Side-chain requirements of a nanobody designed against a bacterial helix-turn-helix protein

The starting design was a 122-residue nanobody modelled against a largely helical surface of a bacterial helix-turn-helix domain-containing protein. All structures and binding outcomes described here came from computation, not experiment.

Target sequence: MEIKDIIKHIHCYMELQNNAERITQEDMAKRIGISKRAYSEYYRGNNKPLGMKVLLRMLNKLTNDEIIKIVRMWQEDETRGRKREKKEKII

Starting design: DVQLVESGGGSVQAGGSLRLSCAASGRSEDTLMEAWFRQAPGKEREFVVAILLKVRSTSYADSVKGRFTISVDNAKDTVYLQMNSLKPEDTAVYYCAAGEVTDDDDGGQYYWGLGTQVTVSS

A model of the two together, with the target as the first chain:
């Protein structure tokens, strides 16, 4: 799972909360408090470092259950990838 | 381009179960989300459950958690809603909705089915 997948998940959940009506990337950026260009780069996966404040703002737009699912999905994906390779980074 | 046909609605007594199907045709191979909404007479349409098909991430409304389960059969392009422990308050027309996910704002409007009636009597 990449950062862009997280962004797309949050975007989709917010559209569903909006009665399945589309929210443009420009509108999403306004709601989160960042520029449209920055949001579009996260959305497409062109900006690898996601700021902690931006992530928290995005998560605060979701329901409790949605937050948990996104965090658990990231954890599960990271655990699979780390079994083969990422142990060396800890050491 | 995407057409959605709901089926499996009907009448049951409280405590009973039903399984709704949403068959999609013309579904693109891009990321697709599917959701169920419901509308009771005189009320606004409300969200029930969604699934992001690519990653199988689900979100349920609080009123149905633990009773309803969404699942996907990709071979048949069909999404199922298993409804258990049904209550009279679940009586509504249930609508399937689907949306395309793209890198741009060009996924278009959501697609909707015509709905299937679910009636739960006490």
């Amino acid at each position: 799972m990449e950062i862009k997948d997280i962004i797309k998940h949050i975007h989709c959940y917010m559209e569903l909360q909006n009665n399945a009506e589309r929210i443009t990337q420009e509108d999403m950026a306004k709601r989160i408090g960042i520029s449209k260009r920055a949001y579009s780069e996260y959305y497409r996966g062109n900006n690898k470092p996601l700021g902690m404040k931006v992530l928290l703002r995005m998560l605060n737009k979701l329901t409790n259950d949605e937050i948990i699912k996104i965090v658990r999905m990231w954890q599960e994906d990271e655990t699979r990838g780390r079994k083969r390779e990422k142990k060396e980074k800890i050491i | 381009d995407v057409q959605l046909v709901e089926s499996g609605g009907g009448s049951v007594q409280a405590g009973g179960s039903l399984r709704l199907s949403c068959a999609a045709s013309g579904r693109s191979e891009d990321t697709l989300m599917e959701a169920w909404f419901r509308q009771a007479p005189g009320k606004e349409r409300e969200f029930v459950v969604a699934i992001l098909l690519k990653v199988r991430s689900t979100s349920y409304a609080d009123s149905v958690k633990g009773r309803f389960t969404i699942s996907v059969d990709n071979a048949k392009d069909t999404v199922y809603l298993q409804m258990n422990s049904l209550k009279p308050e679940d009586t509504a027309v249930y609508y399937c909705a689907a949306g395309e996910v793209t890198d741009d704002d060009d996924g278009g409007q959501y697609y909707w089915g015509l709905g299937t009636q679910v009636t739960v009597s006490s």

Residues are numbered sequentially along each chain, not by an antibody scheme. The binder's CDR2 lay against target H9, Y13, E66, K69 and M73, while CDR1 and the framework covered target L16, N19 and A20. CDR3 spanned target K8, E15, the region around R22, and Y43 and R44. Each variant was made from, and compared with, the best design so far, termed the template.

In a word, the prediction for Y110F was better. In CDR3, the tyrosine had hydrogen-bonded to target E15 and rested against A20 and R22. Phenylalanine gave up that bond and, in a shifted pose, lay against target C12, E15, L16 and A20, suggesting that this largely apolar patch suited a ring without a hydroxyl. The variant became the template.

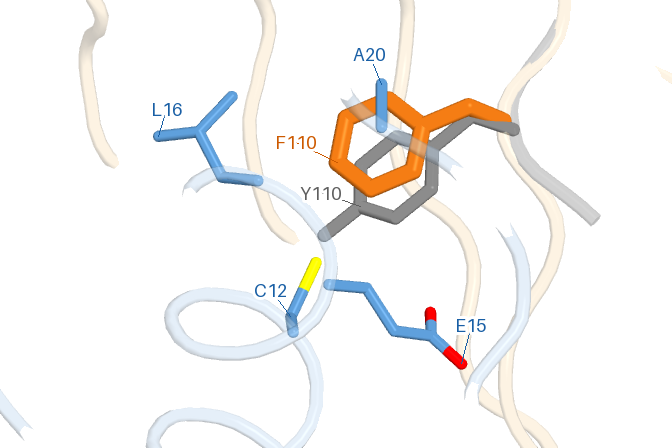
Y110F beside target C12, E15, L16 and A20 (blue), with the old side chain (gray) overlaid on the pose of the new one (orange). Each close-up shows one of several predicted models, with close polar atoms joined by dashes; some don't hold up in repeat predictions, and the text doesn't count them.

V101H, also in CDR3, raised the predicted affinity. Histidine kept the valine's contacts with target K8, C12 and Y43, reached H11, and formed hydrogen bonds to E15 and Y43. Its ring probably filled the site more fully while offering nitrogens to the polar groups around it. The mutation was carried forward.

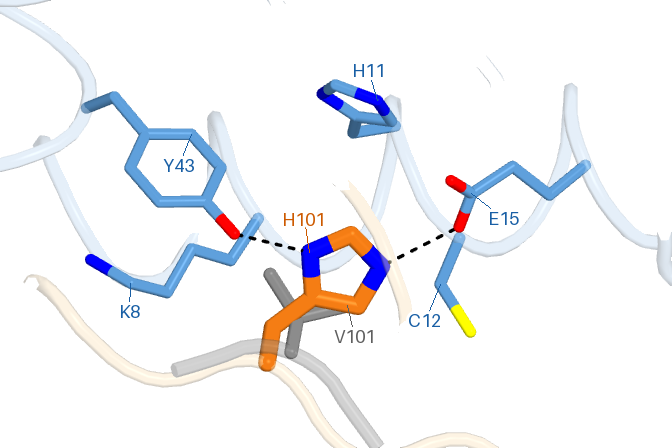
V101H among target K8, H11, C12, E15 and Y43.

Introducing H101S+Q109Y gave far looser predicted binding. Serine retained only target K8 and lost both of the histidine's hydrogen bonds. Binder Y109 gained packing on target A20 and R22 and a hydrogen bond to the A20 backbone, where glutamine had only grazed R22, and the pose moved. Loss of the histidine was the likelier cause, although the two CDR3 mutations were not separated. Neither was kept.

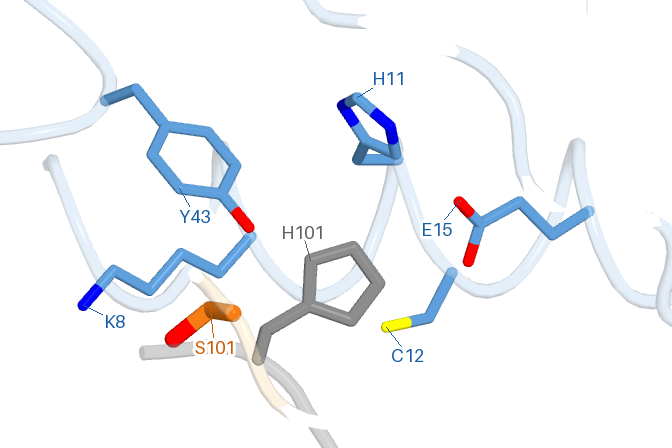
H101S with target K8, H11, C12, E15 and Y43.

The modelled grip of the S57L variant on the target loosened. This CDR2 serine had scarcely reached target K69, whereas leucine pressed against D65, E66 and K69. The binder shifted, and its F37 left target L16 and N19. A branched, wholly apolar side chain may have fitted poorly among these charged residues. The template kept serine.

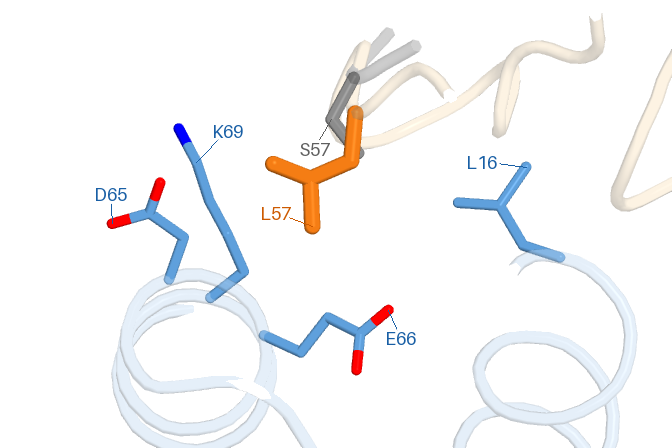
S57L near target D65, E66 and K69, with the old binder overlaid on the new pose.

S57Y was predicted to make the nanobody bind about as well as before. Tyrosine extended the serine's marginal contact into packing against target K69 and R72, and binder S59 gained a hydrogen bond to target Y13. Size alone therefore seemed not to explain the leucine result, but the added contacts brought no clear benefit, and the template stood.

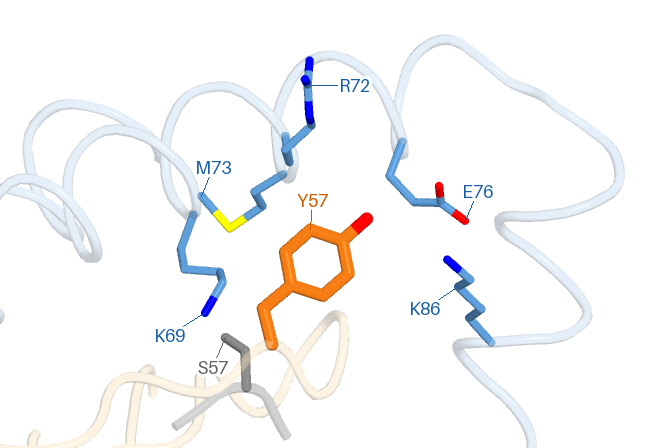
S57Y with target K69, R72, M73 and E76.

The computed verdict on D103Q was worse. In CDR3, the aspartate had formed salt bridges with target K4 and K8 and leaned on R44, while glutamine made only glancing contact with them. This basic patch apparently called for a negative charge, which a neutral amide could not supply. Aspartate was retained.

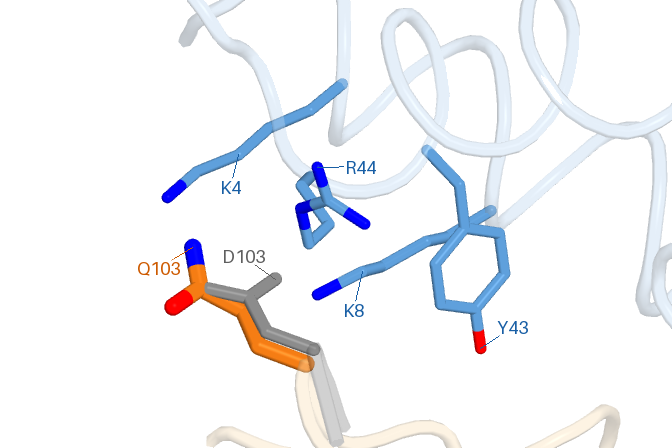
D103Q facing target K4, K8, Y43 and R44.

L32H lowered the expected affinity sharply and was discarded. The CDR1 leucine had rested on target K8 and H9, and histidine exchanged H9 for C12. Despite some gains elsewhere, binder M33, F37 and H101 lost their packing on target Y13, L16 and K8, respectively. The rigid ring may have disturbed the fit along this helix.

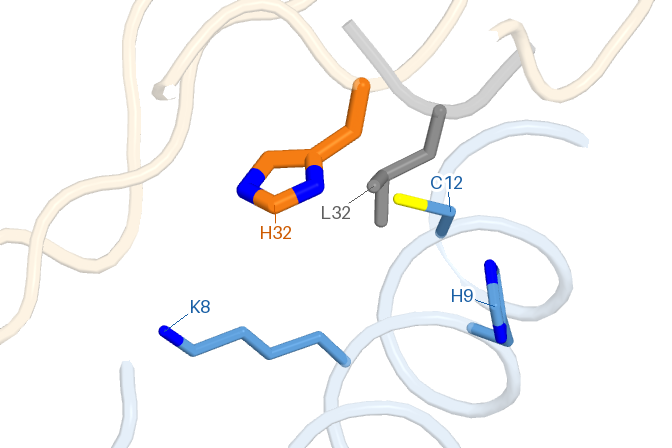
L32H beside target K8, H9 and C12.

With L52M+G108R introduced, modelled binding became much looser. Methionine in CDR2 kept the leucine's contact with target Y13 and added C12. In CDR3, the glycine's backbone hydrogen bonds to target E15 and R22 gave way to arginine bonds to H11 and the I23 backbone, with a positive charge now close to R22. Repulsion and the lost backbone bonds were plausible causes, though neither mutation was tested alone. Both were dropped.

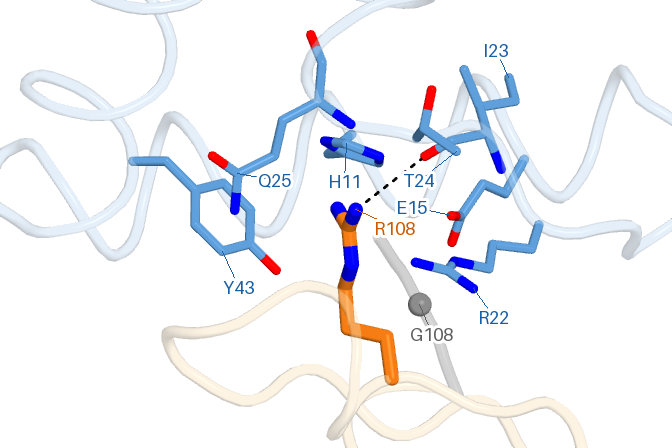
G108R with target H11, E15, R22 and I23.

The predicted hold of the D106A variant neither tightened nor loosened appreciably. The CDR3 aspartate had touched target T24 and hydrogen-bonded to the Q25 backbone, whereas alanine bonded through its own backbone to target R22. Binder G108 also gained a bond to target Y43, so the loop may have compensated. The template was unchanged.

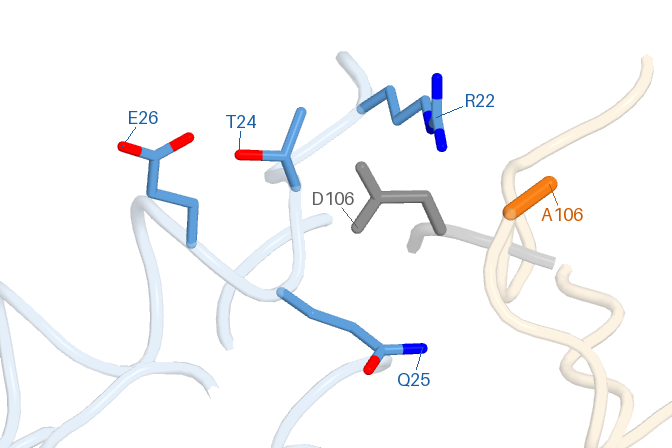
D106A near target R22, T24, Q25 and E26.

F110Q was predicted to make the nanobody bind far worse. The CDR3 phenylalanine had lain against target C12, E15, L16 and A20, whereas glutamine only skimmed A20. The pose shifted and, although some new contacts formed, binder L32, M33 and F37 came away from target H9, Y13 and L16, respectively. As with the original tyrosine, a polar group seemed ill suited to this patch, and the ring may also have helped to hold the binder in place. The template kept phenylalanine.

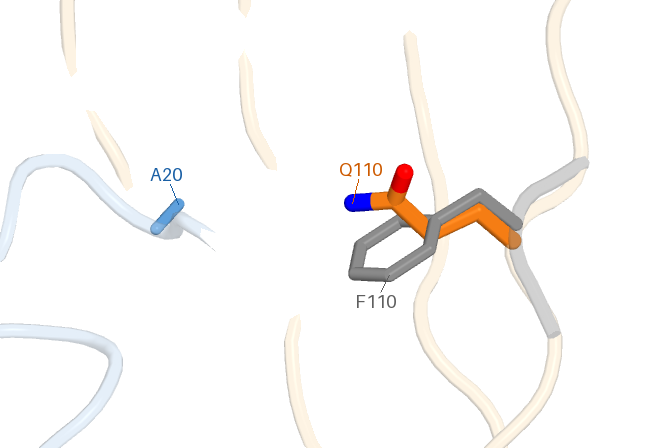
F110Q near target A20, with the old binder overlaid on the new pose.

Put briefly, K54Y+D105Q came out better in the prediction. The CDR2 lysine had lacked a stable partner, but tyrosine lay against target M1 and D77, hydrogen-bonded to D77, and bonded through its backbone to R80. In CDR3, glutamine preserved the aspartate's backbone bond to target Q25, and neighbouring binder D106 gained a salt bridge to target R22. The new contacts pointed mainly to the tyrosine, but its share was not isolated. Both mutations entered the template.

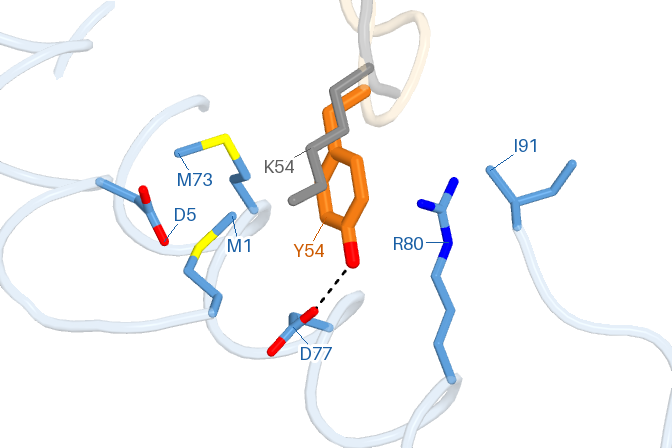
K54Y with target M1, M73, D77 and R80.

T58A raised the computed affinity and was carried forward. Threonine and alanine at this CDR2 position made the same backbone hydrogen bond to target K69, so the contacts did not explain the gain.

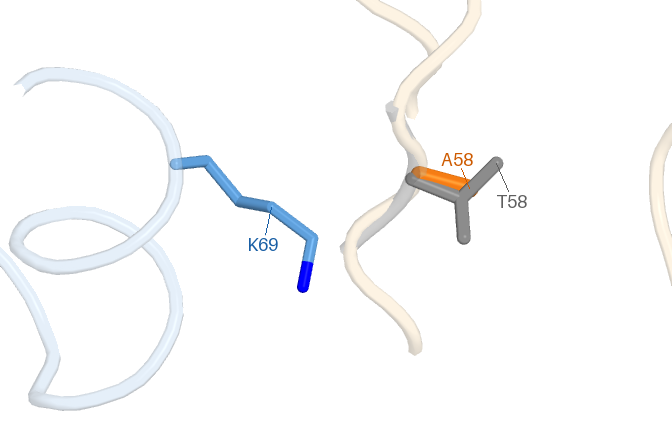
T58A beside target K69.

Introducing G108H led to much looser predicted binding. Histidine kept the glycine's backbone bond to target E15, adding packing on E15 and R22 and a bond to the A20 backbone. Elsewhere, however, binder L32, M33 and F37 lost contact with target H9, Y13 and N19, respectively. Together with the arginine variant, this suggested that a large side chain here was accommodated at the expense of other contacts. Glycine stayed.

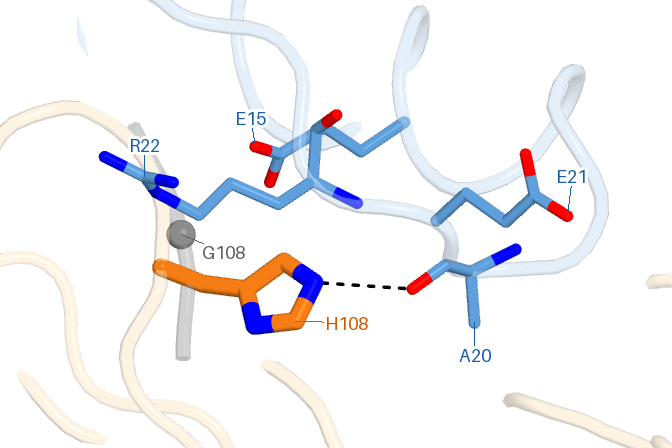
G108H among target E15, A20, E21 and R22.

The modelled grip of the Y54F+G99E variant weakened. Phenylalanine lost the tyrosine's hydrogen bond to target D77 and its contact with M73. In CDR3, glutamate settled against target C12, which glycine had only brushed, bringing its negative charge near target E15, while binder F110 lost contact with C12. Either the missing hydroxyl or the new acid could have been responsible, and neither mutation was adopted.

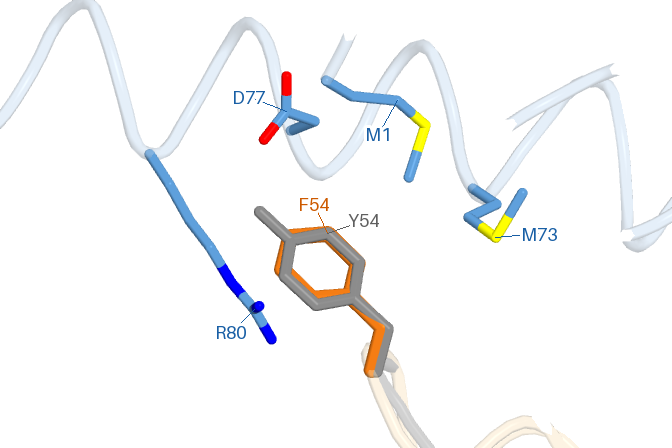
Y54F with target M1, M73, D77 and R80.

In the model, L32F made the nanobody bind far worse. Phenylalanine kept the leucine's contacts with target K8 and H9 and added C12, while binder Y54 lost target M73. These modest changes hardly accounted for so large a decline, although both rings tried here fared badly, implying a preference for leucine's shape. Leucine remained.

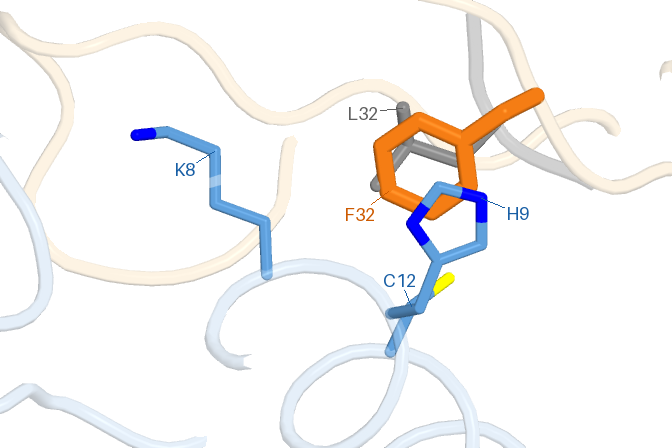
L32F beside target K8, H9 and C12.

The predicted effect of S57D was, in a word, neutral. Aspartate kept the serine's packing on target K69 and added a salt bridge to it, whose benefit may have been offset by the cost of stripping water from the charges. The mutation was not retained.

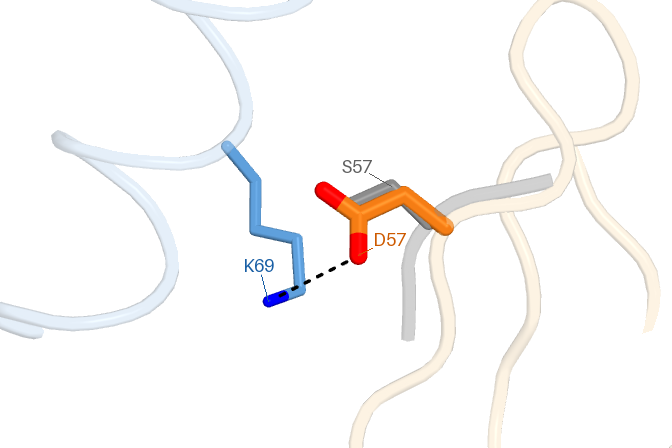
S57D beside target K69.

The best design overall was thus K54Y+T58A+V101H+D105Q+Y110F. It was predicted to bind far better than the starting design, and its interface was modelled with confidence.

Final design: DVQLVESGGGSVQAGGSLRLSCAASGRSEDTLMEAWFRQAPGKEREFVVAILLYVRSASYADSVKGRFTISVDNAKDTVYLQMNSLKPEDTAVYYCAAGEHTDDQDGGQFYWGLGTQVTVSS

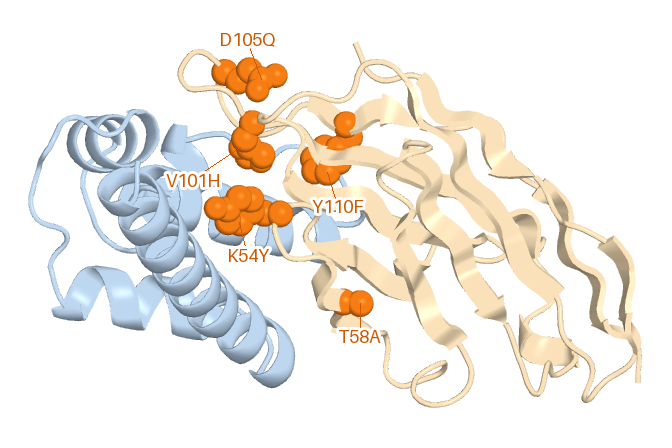
The final complex, with the target pale blue, the binder pale orange and the mutated side chains as orange spheres.

Overall, the predictions favored a binder that matched both the apolar and the charged parts of the target helix running from K4 to L16. CDR3 did best with an apolar ring at 110 against target C12, L16 and A20, a histidine at 101 bonding to target E15 and Y43, and an acid at 103 facing target K4 and K8. Leucine was preferred at binder position 32 and glycine at 108. Tyrosine at 54 extended the interface to target D77, although it was assessed only in paired mutations, and alanine at 58 helped for no evident reason. Binder position 106 tolerated alanine, and 57 tolerated tyrosine or aspartate but not leucine. The predictions disfavored rings at 32, bulk at 108, glutamine at 103 or 110 and, less certainly, like charges beside target E15 or R22. Added local contacts were no guarantee of better predicted binding, particularly when existing CDR1 and framework contacts were lost.